Shaping a nanobody for a Caballeronia sensor kinase

How can a binder cover greasy side chains while satisfying the charged and polar groups beside them? This site on a periplasmic sensor hybrid histidine kinase from Caballeronia poses that problem, mixing methionines and leucines with acidic residues on a helical surface bordered by loops.

The target sequence: MHDLHGVSVLLVEDESSIAMLMEDMLELLGCNVADCASTLEDACARAQSGSFDVAILDVNLGGHPVYPAAAILREREIPFVFSTGYGHGGVSNEYQGVTILAKPFAMVDLERAVISALASRR

The starting nanobody: QVQLVESGGRLVQTGGSLRLSCAASGDTSSIFIMGWFRQAPGKEREFVAAITRGRGRTYYADSVAGRFTISRDNAKNTVALQMNSLKPEDTAIYYCAASNSINFFENADYWGQGTQVTVSS

In silico complex, binder last:
Amino acid sequence: MHDLHGVSVLLVEDESSIAMLMEDMLELLGCNVADCASTLEDACARAQSGSFDVAILDVNLGGHPVYPAAAILREREIPFVFSTGYGHGGVSNEYQGVTILAKPFAMVDLERAVISALASRR
Amino acid sequence: QVQLVESGGRLVQTGGSLRLSCAASGDTSSIFIMGWFRQAPGKEREFVAAITRGRGRTYYADSVAGRFTISRDNAKNTVALQMNSLKPEDTAIYYCAASNSINFFENADYWGQGTQVTVSS
């Protein structure tokens, strides 16, 4: 049994209905959604100064790639997962090996992705 | 592997109230969200209300907000839709729907057979 109880999550997602559903999924898994960002500017601010164990990053935030926020998290050694929209777009080669969660996904897929990201940190 | 069975649809007068129920059976442990859609004659199916497992966060279409209330009985794997202040435009076949995915609003995984609600003038 994998235990995500108490795992603190930064959620970066530009569509509010999806963000709310993901928040509900994460709570069912025992996680705490520490913060939510819907724009690249907000995501970068939260990535810079926030306190959390793992982040879930929507690759495309209203036409803006999430990569500046991902770079901040990498420098802070905070693990993260990318989520991609319907039709599954590519992720930059710079982030090879980062877990990708393709929409639509079920709660078990989200659980697996978070566990994988946490296992990959030093 | 999930079956959804609706009940409670009937004829009511404008201004009346009605309670619909939906029971889920089968492999229900993966269901994350349940709710209701409706389809009036000659119109497309439209979202009505939904409730998630965990926190029980509720979602409502603008056309029913304040008049309809969705609730969940976790012990019985059922959801109910309390419909108050009914209007003729609420006349439709009401479908229970459920999903284990975030795509519920676009394409739910499981559907009931529907129950007719008719609101007379």

All structures and outcomes here are computed, with no experiment behind them. Residues are numbered sequentially along each chain, not by an antibody scheme. Each candidate is made from and compared with the parent, the best design so far.

The binder's Arg55, in CDR2, forms a salt bridge with target Glu27, while its Asn100, in CDR3, grazes target Met25, Ala106 and Met107. Is R55H/N100F predicted to help, hurt or do neither? It hurts, and the parent stays. His55 hydrogen-bonds to Glu27, and Phe100 rests on Ala106. Losing the charge pair may be the cost, though neither change is tested alone.

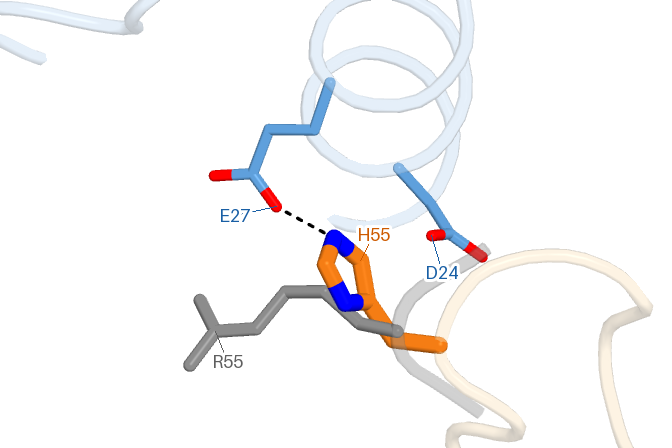
R55H beside target Asp24 and Glu27, with the old side chain gray, the new one orange and target residues blue. Dashes in these pictures mark polar contacts in a single prediction; some don't hold up in repeat predictions, and the text doesn't count them.

Binder Gly54 skims target Leu28, and binder Ser101 skims Met25 and the target's 104–106 loop. The binder's Ile102 lies against Leu21, Met25, Lys103, Pro104 and target Phe105, pairing backbones with the last. Does G54I/S101T/I102V hurt predicted binding? Yes, so it is dropped. Ile54 meets Leu28 and Thr101 meets the loop, but Val102 loses Leu21 and Lys103. Other helix contacts also disappear, perhaps outweighing the gains.

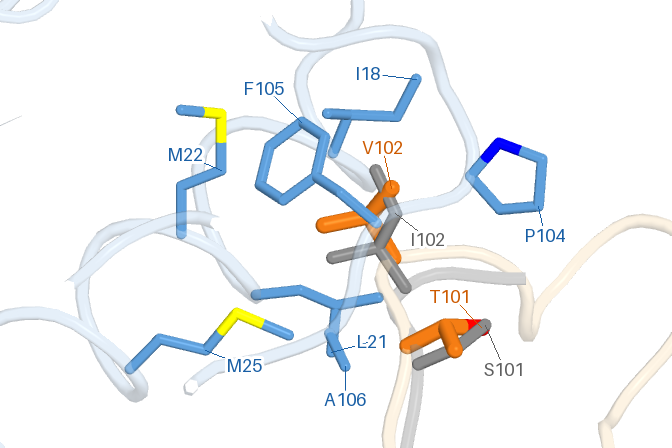
I102V and S101T among target residues including Leu21, Met25, Phe105 and Ala106.

Binder Arg53 and Gly54 both brush target Leu28, and Arg53 also brushes Met107. Does R53W/G54L hold the target more tightly? Seemingly not; its modelled grip loosens, and the parent remains. Trp53 finds no stable partner and Leu54 hardly reaches Leu28, so the added bulk apparently buries little.

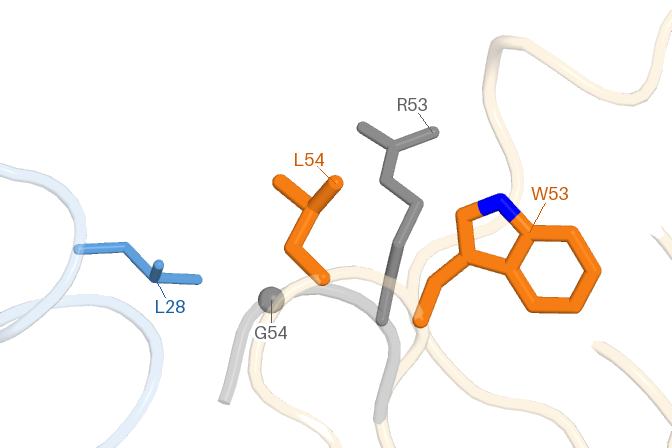
R53W/G54L near target Leu28, with the old binder laid onto the new pose.

Beside those two lightly engaged residues, binder Arg57 lies on target Met20 and forms salt bridges with Glu23 and Asp24. Which is predicted to bind more tightly, R53F/G54L/R57V or the parent? The parent, by far. The candidate cannot be placed reliably, so its contacts are unknown. Removing a positive charge from an acidic patch is one plausible cause.

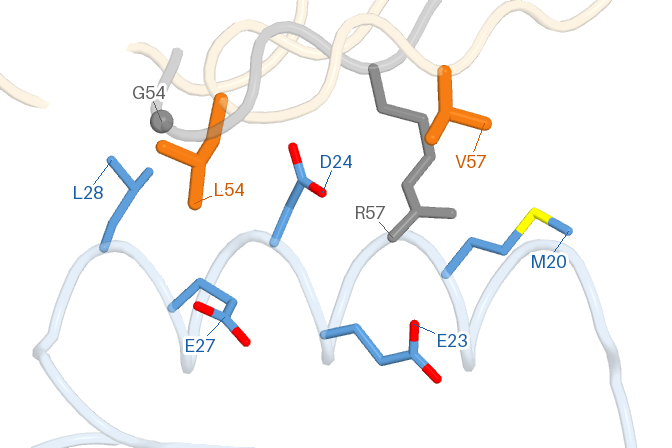
R57V and G54L with target Met20, Glu23, Asp24, Glu27 and Leu28.

Binder Arg55 pairs with target Glu27, and binder Ile102 spans the target's helix and loop. How does R55H/I102L rate: helpful, harmful or neutral? Harmful in the prediction, so it is set aside. Leu102 keeps the backbone bond but loses Lys103, and binder Phe32 slips off Asp24 and Leu28. His55 offers hydrogen bonds to Glu27 and, through backbone, Asp24, which may not repay the lost salt bridge.

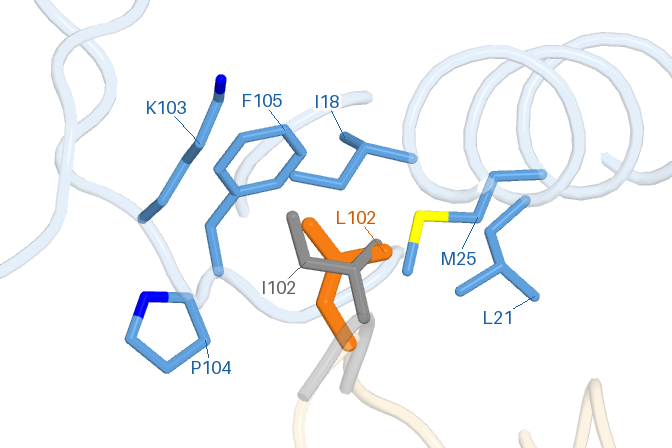
I102L among target Ile18, Leu21, Met25, Lys103, Pro104 and Phe105.

Binder Ser101 only grazes the target loop that its neighbour Ile102 holds by the backbone. Does S101T/I102T hurt predicted binding? No, it helps, and this becomes the parent. Thr101 settles on target Pro104, Phe105 and Ala106. Thr102 touches fewer residues than isoleucine but keeps the backbone pairing and adds a hydrogen bond to the backbone of target Phe105. Threonine's methyl and hydroxyl probably suit this partly polar edge, though the credit cannot be divided.

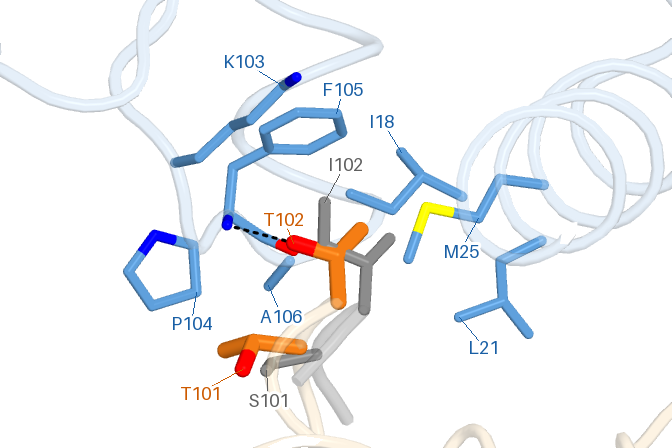
I102T and S101T with target residues including Met25, Pro104, Phe105 and Ala106.

Binder Tyr59 covers target Met20 and Leu21, while binder Thr102 touches Met25 and bonds to the loop. Does Y59V/T102V hold on more tightly? Seemingly not; its computed grip weakens, and it is discarded. Val59 reaches only Met20. Val102 gains Leu21 but lacks the hydroxyl's hydrogen bond. Either loss could be responsible.

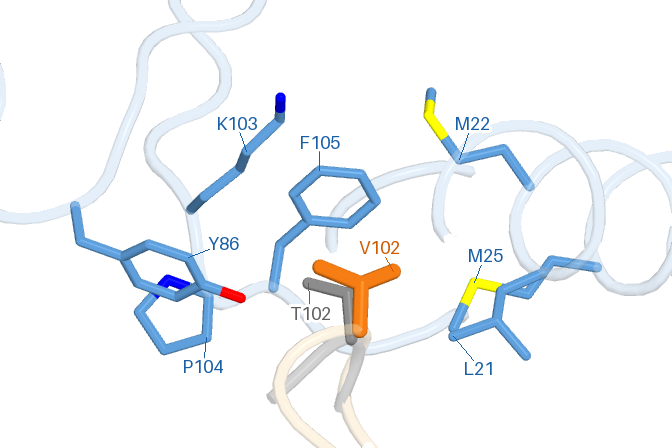
T102V with target residues including Leu21, Met25, Pro104 and Phe105.

Binder Gly54 makes only glancing contact with target Leu28. Which has the stronger predicted binding, G54L or the parent? The parent, by a wide margin. Leu54 leans on Glu27, while binder Arg57 loses a hydrogen bond to the Met20 backbone and binder Thr101 leaves Pro104. With these neighbours, a larger residue seems to unsettle the fit.

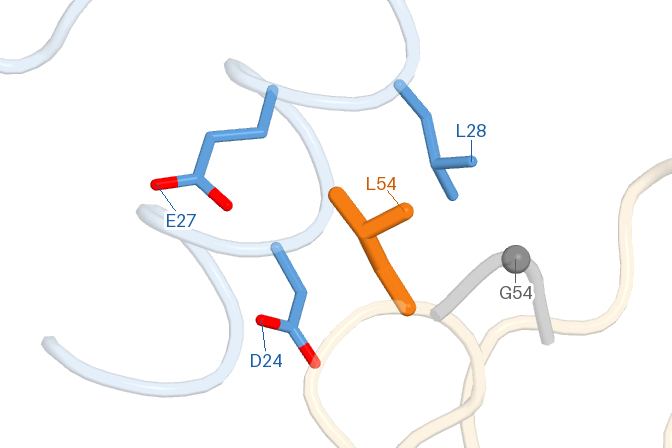
G54L beside target Asp24, Glu27 and Leu28.

Binder Ile33, in CDR1, scarcely reaches target Leu21, whereas binder Arg57 engages Met20, Glu23 and Asp24. Is I33L/R57Y expected to help, hurt or make no difference? It hurts, and the parent stands. Leu33 contacts Leu21, and Tyr57 lies on Met20 and Asp24 while hydrogen-bonding to Glu23. The salt bridges are gone, suggesting that a neutral donor serves these acids less well.

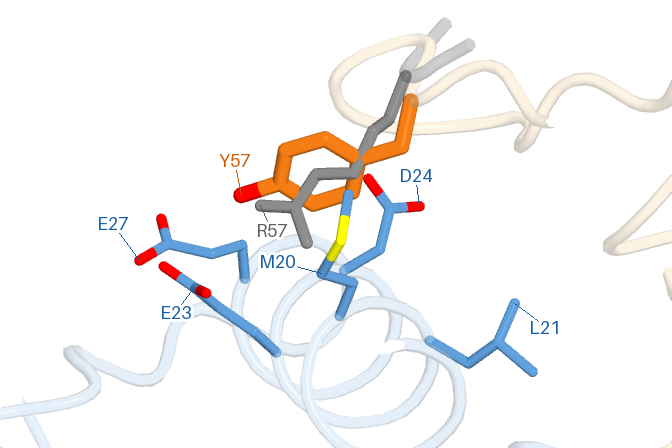
R57Y with target Met20, Leu21, Glu23, Asp24 and Glu27.

Binder Phe32 sits against target Leu21, Asp24, Met25 and Leu28, the residue that binder Gly54 skims. Does F32W/G54Y hurt modelled binding? Yes, badly, and neither change is kept. Trp32 retains those partners and adds Met107, while Tyr54 rests on Leu28. The contacts do not explain the decline, though two large rings might crowd this spot.

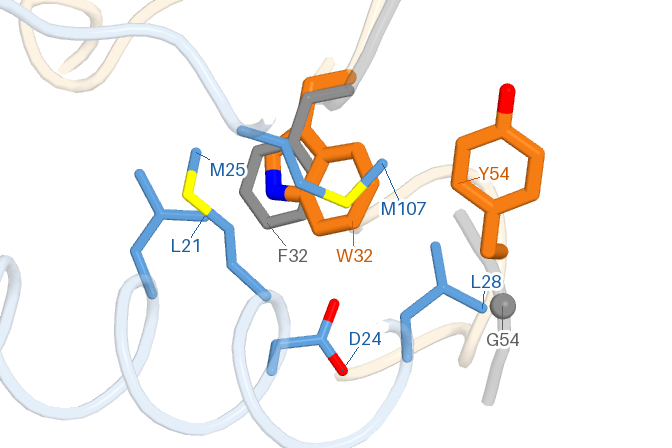
F32W/G54Y with target Leu21, Asp24, Met25, Leu28 and Met107.

Binder Ser29, in CDR1, has no lasting contact with the target. Does S29F grip more tightly? Seemingly not; its predicted hold stays similar, and the parent is retained. Phe29 finds no partner either, probably because it lies outside the interface.

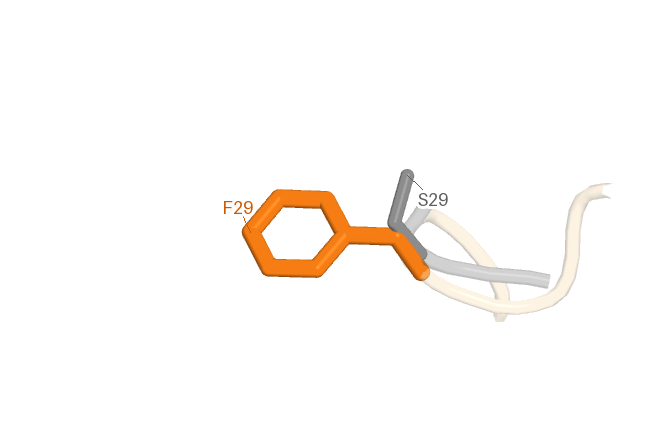
S29F, with no target residue close enough to draw.

Binder Ile33 grazes target Leu21, while binder Arg55 and Arg57 pair with the acids Glu23, Asp24 and Glu27. Between I33L/R55Q/R57L and the parent, which is computed to bind more tightly? The parent, by a long way. Leu33 meets Leu21, Gln55 touches Asp24 and Glu27, and Leu57 keeps only Met20. Stripping both positive charges likely leaves the acids poorly compensated.

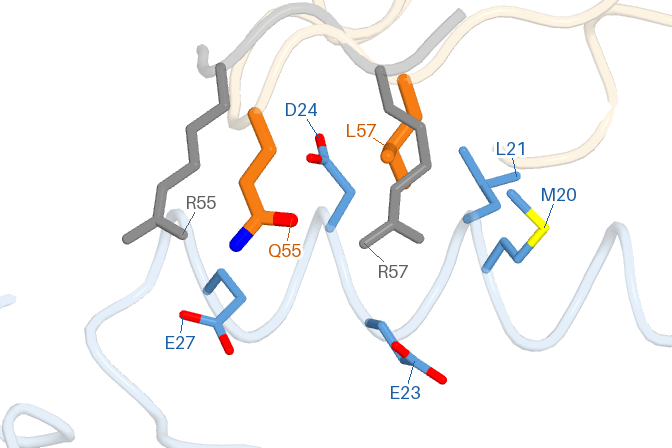
R57L and R55Q with target Met20, Leu21, Glu23, Asp24 and Glu27.

Binder Phe32 spreads across the target helix, Gly54 brushes target Leu28, and binder Asn103 rests on Pro104. Does F32L/G54L/N103D help, hurt or leave things level? It helps predicted binding and becomes the parent. Leu32 touches only Met25, Leu54 lies along Asp24, Glu27 and Leu28, and Asp103 stays on Pro104. Since G54L alone fares far worse, its effect depends on its companions. The smaller residue at 32 may make room for it, although N103D could also contribute.

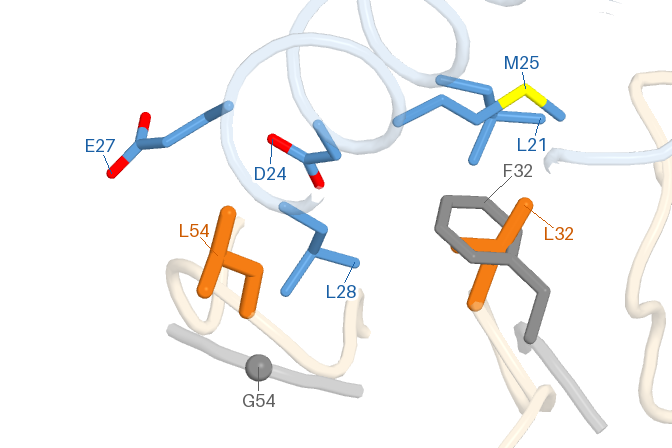
F32L and G54L with target Leu21, Asp24, Met25, Glu27 and Leu28.

Binder Leu54 now covers target Asp24, Glu27 and Leu28, and the binder's own Phe105 touches target Ser17. Does L54I/F105Y hurt expected binding? Yes, and the parent is kept. Ile54 loses Glu27, while Tyr105 stays on Ser17 without gaining a hydrogen bond. Branching nearer the backbone may fit less well at 54, but the tyrosine could share the blame.

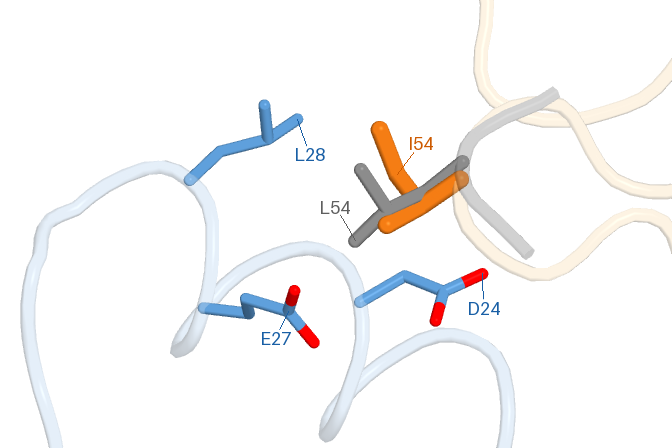
L54I beside target Asp24, Glu27 and Leu28.

Binder Gly56 sits between two CDR2 arginines and makes no persistent target contact. Does G56D hold on more tightly? Seemingly yes, in the prediction, and the change is kept. Asp56 has no steady partner either. Elsewhere, binder Arg53, Thr101 and Phe105 gain target Leu28, Pro104 and Met20 respectively, while binder Leu54 loses Leu28, Arg55 a salt bridge to Asp24, and Arg57 its contact with Met20. The effect is probably indirect, perhaps through the shape of CDR2.

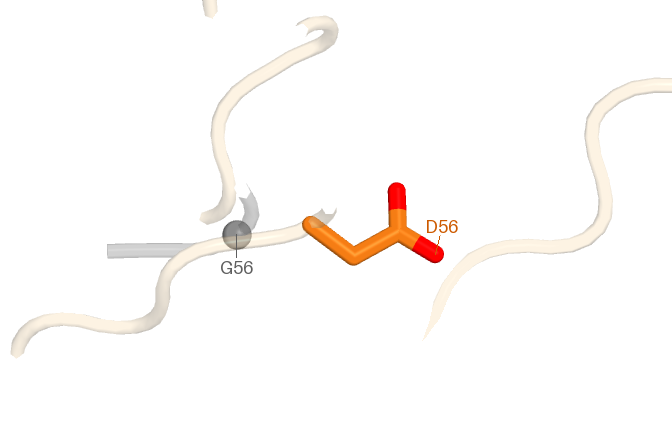
G56D, with no target residue near enough to show.

The best design overall carries F32L/G54L/G56D/S101T/I102T/N103D. Its interface is confidently modelled, and it is predicted to be far better than the start.

Its sequence: QVQLVESGGRLVQTGGSLRLSCAASGDTSSILIMGWFRQAPGKEREFVAAITRLRDRTYYADSVAGRFTISRDNAKNTVALQMNSLKPEDTAIYYCAASNTTDFFENADYWGQGTQVTVSS

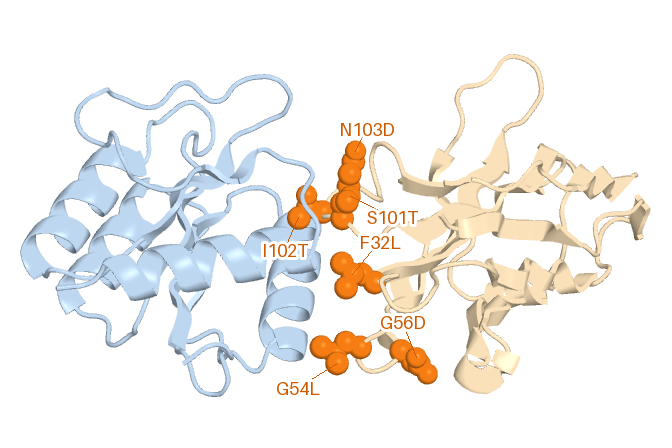
The whole final complex, with the target pale blue, the binder pale orange and side chains that differ from the start as orange spheres.

What, then, does this target want? Along its acidic helix, the predictions favor arginines at binder positions 55 and 57, paired with target Glu27 and Asp24. At its loop, they favor threonines at binder 101 and 102, the first for packing and the second for bonding to the backbone of target Phe105. Binder Asp103 adds a hydrogen bond to target Tyr86, while binder Ile33, Tyr59 and Phe105 supply nonpolar cover around target Met20 and Leu21.

The predictions favor binder Leu54 only in the company of Leu32 and Asp103, and they favor Asp56 in that setting despite its lack of direct contact. They disfavor candidates that replace Arg55 or Arg57, put valine or leucine at 102, or enlarge position 54 while 32 remains aromatic.